The target is a leucine-rich repeat domain-containing protein from Porphyromonas: MIGCKYFMCRVLPSLTIPDSVTAIGDFAFGRCESLTSLTIPNSVTSIRDWTLSWCFSLTSLTIPDSVTSMGQGALYGCDNLNQSTREELEHRFGERIFWYVC

The starting design is a 63-residue minibinder: PPKKYTLGGVWTEEKKNSVRVTVYFRDDDDPSRIVPATLVYPKKEIYSANVLEEAVEKAPKQQ

Computed backbone of the complex, before any changes:
Amino acid sequence: MIGCKYFMCRVLPSLTIPDSVTAIGDFAFGRCESLTSLTIPNSVTSIRDWTLSWCFSLTSLTIPDSVTSMGQGALYGCDNLNQSTREELEHRFGERIFWYVC
Amino acid sequence: PPKKYTLGGVWTEEKKNSVRVTVYFRDDDDPSRIVPATLVYPKKEIYSANVLEEAVEKAPKQQ
């Protein structure tokens, strides 16, 4: 798979995820360094490991109640995520979404 | 019923005046099948583009 070598969506400032997407796979948005906001649609029920890792510019993230799990490190390196969102997601999914554990 | 996908990844290749975006979808019934969709946008239009929505619309029409 070519994507593993070049998962660098550095120039995309925003993305809208269509309702036909029901899951977001490992590292799917990894290193999307220009992405500033993302809203996960109600069609998504799971977010895998490292999904938004190294999204350095991400400040706004909306995760609906339909999402029941977030993977390890899914938000690792999201250093600009607003504080209230970080606290909410930590409460819902635990600290491990922000850390690399291995 | 509408098709359902797992979003497998997004990558970009920046050109002089455009961005080529490749979106990978995975068939939920066969994880070994990767369905790529490639789109090209002018750099000045990338901020208003509905990249993933267009990619999903394009992906079902590919063989």

The site lies mainly in the loops of the target's first thirty residues. The binder's first strand runs along them, its Y5, L7, V10 and T12 making backbone hydrogen bonds, while binder I46, Y47 and L52 add side-chain packing from two helices. All structures and changes in binding described here are computed, and none has been measured. Each candidate carries several binder substitutions and is compared with the incumbent, the best design up to that point.

Y5K+D28H+L52S appears, in the model, to impair binding. In the starting design, binder Y5 pairs with the backbone of target S20 and T22, binder D28 hydrogen-bonds to that same threonine, and binder L52 rests against target L15, T16, I17, P18 and F29. Serine would leave this largely nonpolar patch poorly covered, but the candidate cannot be placed reliably, so the cause is uncertain.

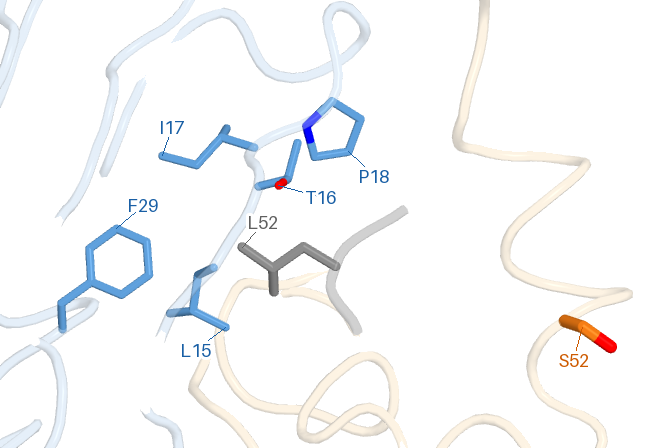
L52S, laid onto the earlier pose, near target L15, I17, P18 and F29, with the old side chain gray, the new one orange and target residues blue. Dashes in these pictures mark polar contacts in a single prediction; the text counts only contacts that most of the models share.

Following L7R+G8E+D28H, predicted binding is reduced, again without a dependable pose. Binder L7 ordinarily packs against target F29 and bonds to the backbone of target A23 and G25, while binder G8 only grazes the site. Arginine would bring a charge to a hydrophobic contact, although the repeated D28H is also a suspect.

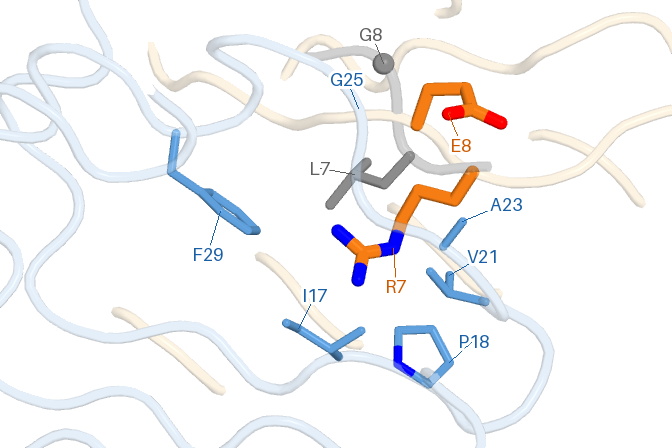
L7R and G8E, laid onto the earlier pose, near target V21, A23, G25 and F29.

Taken as a set, Y5I+T6F+T12M is predicted to disfavor binding, and its placement is unresolved. Phenylalanine greatly enlarges binder T6, which lies against target A23. Methionine removes the hydroxyl of binder T12, a residue that bonds to the backbone of target M8 through both main chain and side chain and packs among target C9, V11 and L12. Either change, or the loss of the tyrosine, could be responsible.

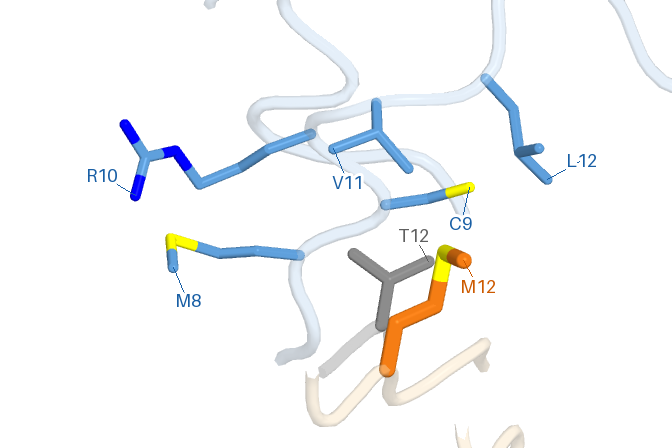
T12M among target M8, C9, V11 and L12.

K4Y+T12V+L52D appears to weaken modelled binding and also yields no trustworthy pose. Valine resembles binder T12 in shape but cannot make its side-chain hydrogen bond. Aspartate would place a charge on the patch covered by binder L52, and tyrosine replaces a lysine lying against target S20 and T22. The starting design remains the incumbent.

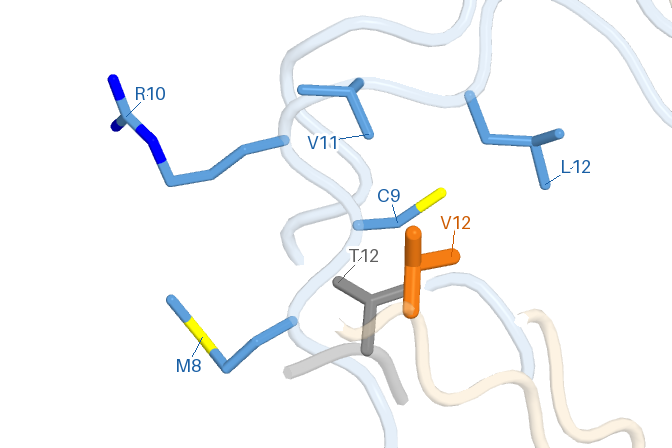
T12V among target M8, C9, V11 and L12.

With K4L+G8L, predicted binding is enhanced. Binder L4 covers target S20 and T22 as the lysine did, and binder L8, like the glycine, only brushes target F7, D26 and A28. The one new contact is between binder W11 and target M8. Leucine may suit the strand better than flexible glycine, though the contacts explain little. This candidate becomes the incumbent.

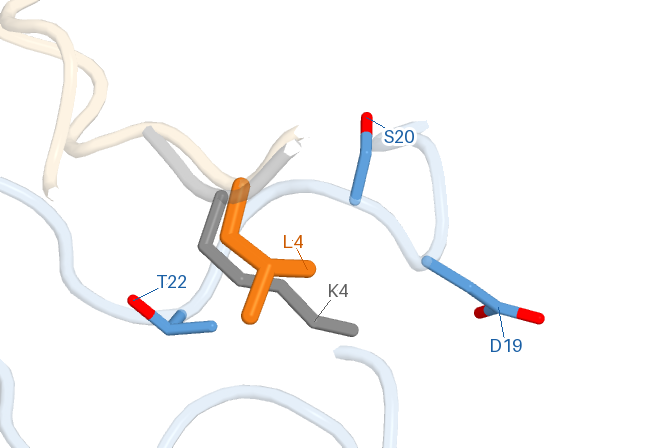
K4L beside target D19, S20 and T22.

Taken together, W11E+R26Q+P42S is expected to favor binding. Binder W11 packs against target Y6, F7 and M8, whereas the glutamate only skims the last two. Binder positions 26 and 42 make no lasting contact before or after, and binder L7 gains one with target V21. The large aromatic contact thus seems dispensable, though no single substitution can be credited. All three are carried forward.

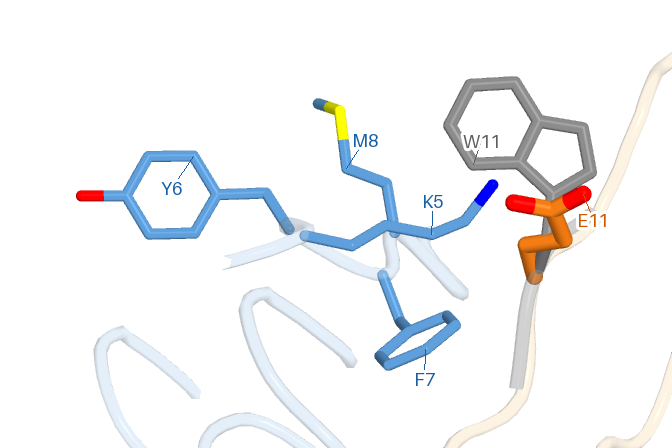
W11E near target K5, Y6, F7 and M8.

L4N+L8V appears to impair predicted binding. Asparagine at binder position 4 still meets target T22 but loses target S20, while valine at position 8 touches the target as lightly as leucine does. Reduced coverage by the polar side chain is a plausible cause, and both leucines stay.

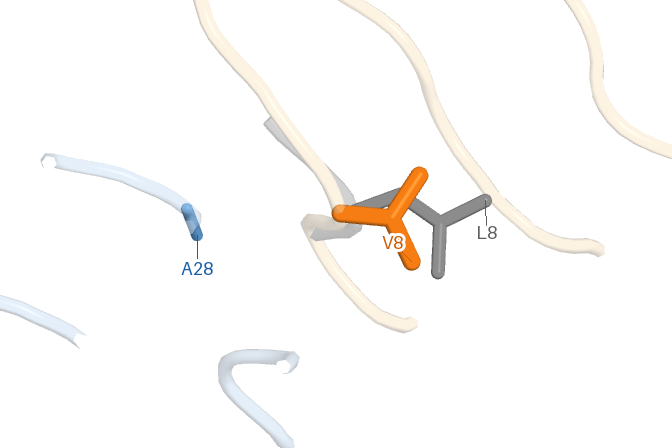
L8V near target A28.

Following V10I+E11F+A49S, computed binding is essentially unaltered. Binder I10 keeps the valine's contacts with target C9, A28 and F29, reaches target L12 and L15, and adds a backbone bond to target M8. Binder F11 packs on target Y6, S49 stays clear of the target, and L7 loses target V21. The extra packing brings no net benefit, and the incumbent stands.

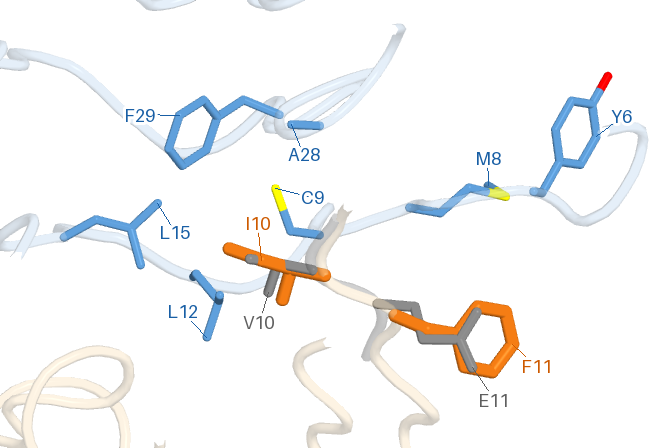
V10I and E11F with target Y6, C9, L12, L15 and F29.

As a group, L7Y+L8A+E11R is predicted to disfavor binding strongly, leaving no credible pose. Tyrosine may be too bulky where binder L7 fits against target V21 and F29, and crowding there could disrupt the adjoining backbone bonds. The candidate also trims binder position 8 and reverses the charge at 11, so the blame cannot be assigned.

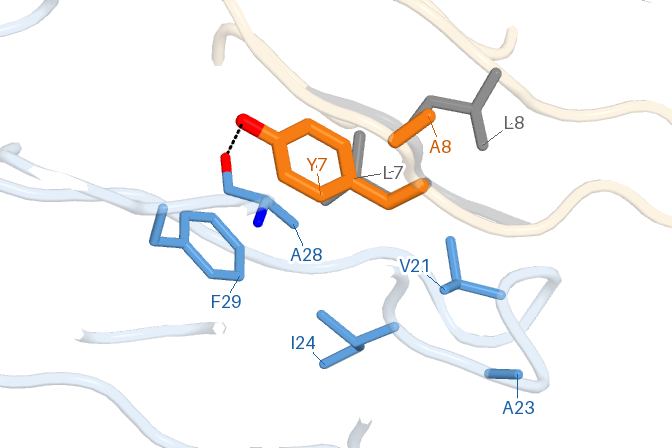
L7Y and L8A near target V21, A23, A28 and F29.

T6V+L7V+E53V appears to reduce modelled binding. Binder V6 still meets target A23, and V7 retains the leucine's packing partners and backbone bonds. Binder V53 settles on target P18, which the glutamate hardly reached, while neighboring L52 loses target T16 and P18. The new contact may come at the expense of better ones, and the candidate is set aside.

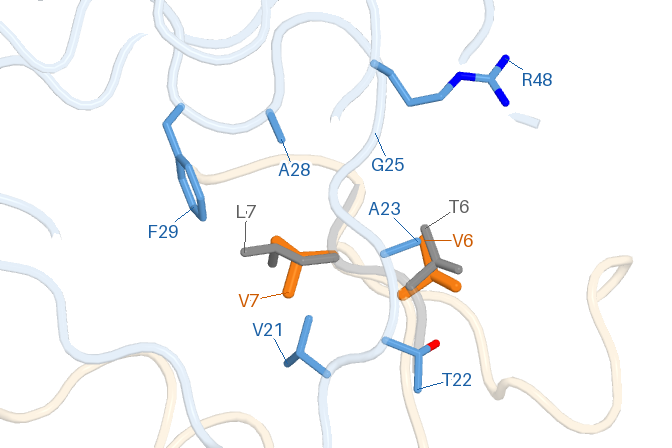
T6V and L7V near target V21, A23, G25 and F29.

After L4I+L7F+I46L, predicted binding falls sharply and the pose is uncertain. Two substitutions merely exchange isomers, at binder position 4 against target S20 and T22 and at position 46 against target L12. The third again puts a ring in place of binder L7. That parallel with L7Y suggests limited room, although altered branching at the other positions may matter too.

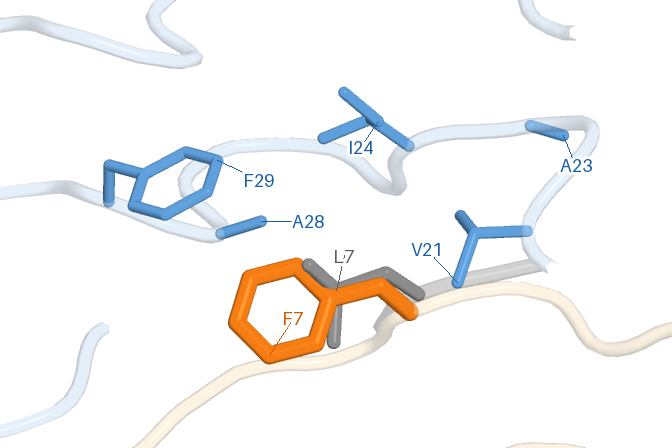
L7F near target V21, A23, I24 and F29.

Taken together, V40N+E57R+P60D is predicted to favor binding strongly. None of these binder positions holds a steady contact with the target, before or after. Elsewhere, binder Y24 gains packing on target I2, and binder L7 loses target V21. Removing a proline from the second helix might steady the fold, but the contacts do not account for so large a gain. This is the new incumbent.

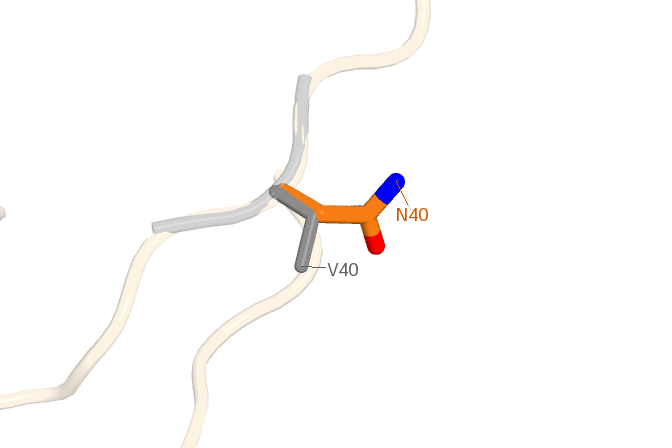
V40N, with no target residue close enough to be drawn.

Y5I+L7F+V21W appears to impair computed binding severely, with no reliable placement. Binder Y5 and L7 anchor the strand to target S20, T22, A23 and G25, and both replacements have already featured in candidates that lost the pose. Tryptophan also adds considerable bulk at binder position 21, where valine just reaches target L12.

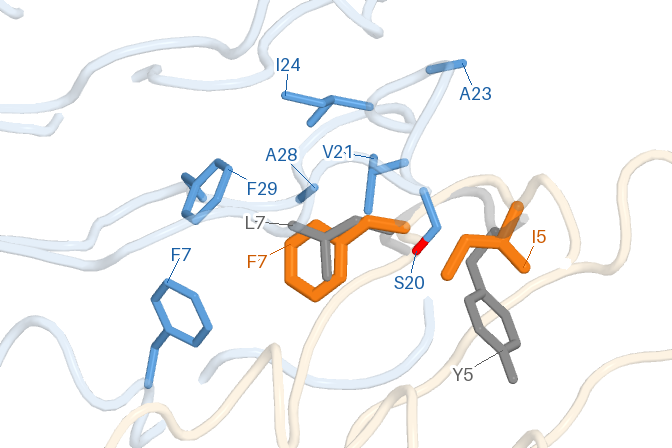
Y5I and L7F near target S20, V21, A23 and F29.

Following K15Y+V35I+K61E, predicted binding is enhanced. These binder positions, in a loop, the third strand and the second helix, have no persistent target contact in either form. Losing two lysines and gaining a glutamate makes the binder more negative, but whether charge or conformation matters is unknown. The candidate takes over as incumbent.

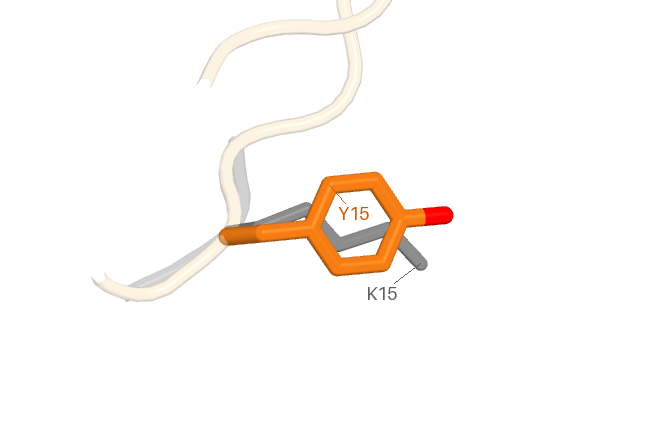
K15Y, with no target residue near enough to be shown.

In combination, G9M+E11F+V19M is expected to disfavor binding strongly. In the incumbent, binder E11 now forms a salt bridge with target K5, which phenylalanine cannot make. Binder M9 scarcely meets target A28, and M19 keeps the valine's contact with target V11. Binder E53 gains target P18, but binder L8 and Y24 lose target I2, and binder E14 loses target V11. E11F was part of a neutral candidate earlier, so the damage may reflect the bridge formed since then, or the methionines.

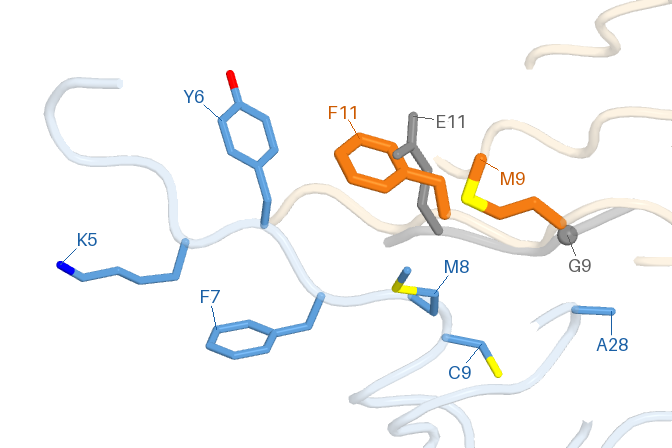
G9M and E11F near target K5, Y6, M8 and A28.

G9R+E11K+I34F appears to impair predicted binding. Binder R9 gains packing on target M8, but lysine at binder position 11 gives up the salt bridge and could repel target K5. Binder F34 lacks the isoleucine's faint contact with target I2, and binder L8 and Y24 again lose that residue. Replacing the glycine, the glutamate or both may unsettle this end of the interface, and the incumbent is retained.

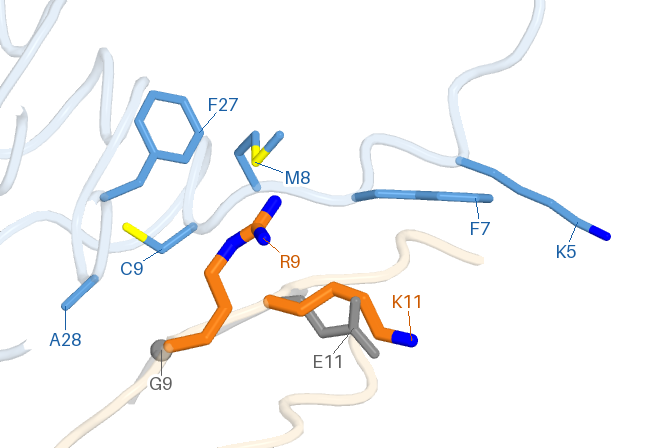
G9R and E11K near target K5, F7, M8 and A28.

The best design overall carries K4L+G8L, W11E+R26Q+P42S, V40N+E57R+P60D and K15Y+V35I+K61E: PPKLYTLLGVETEEYKNSVRVTVYFQDDDDPSRIIPATLNYSKKEIYSANVLEEAVRKADEQQ

Its interface is confidently modelled, and its predicted binding is far better than that of the starting design.

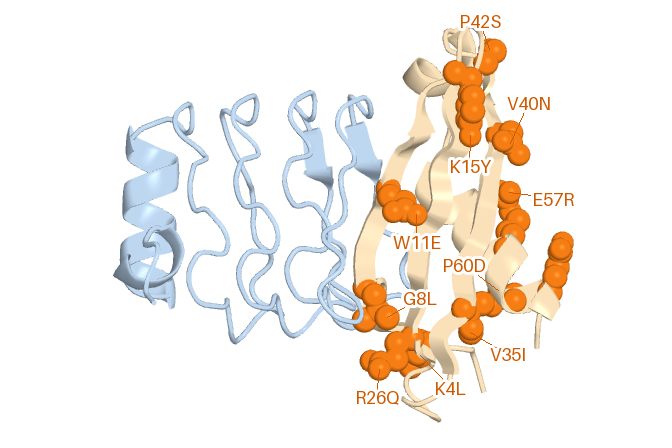
The final complex, with the target pale blue, the binder pale orange and side chains that differ from the start as orange spheres.

The predictions favor a binder whose first strand pairs with the target backbone through Y5, L7, V10 and T12. Leucine suits binder position 4 over target S20 and T22, position 7 against target F29, and position 8 beside target I2, which binder Y24 also covers. Position 10 seems to accept valine or isoleucine. The preferred polar residues are an acid at 11 for target K5, threonine at 12 for the backbone of target M8, and aspartate at 28 for target T22. From the helices, I46 and Y47 cover target L12 and P13, and L52 supplies hydrophobic bulk for the patch between target L15 and P18 and for target F29.

Because every substitution is tested in company, the cautions are inferences. The predictions argue against rings or charge at binder position 7, positive charge at 11, small polar or acidic residues at 52, and replacing Y5, G9 or T12. They also favor exploring positions outside the interface, since the largest computed gain comes from residues with no steady hold on the target.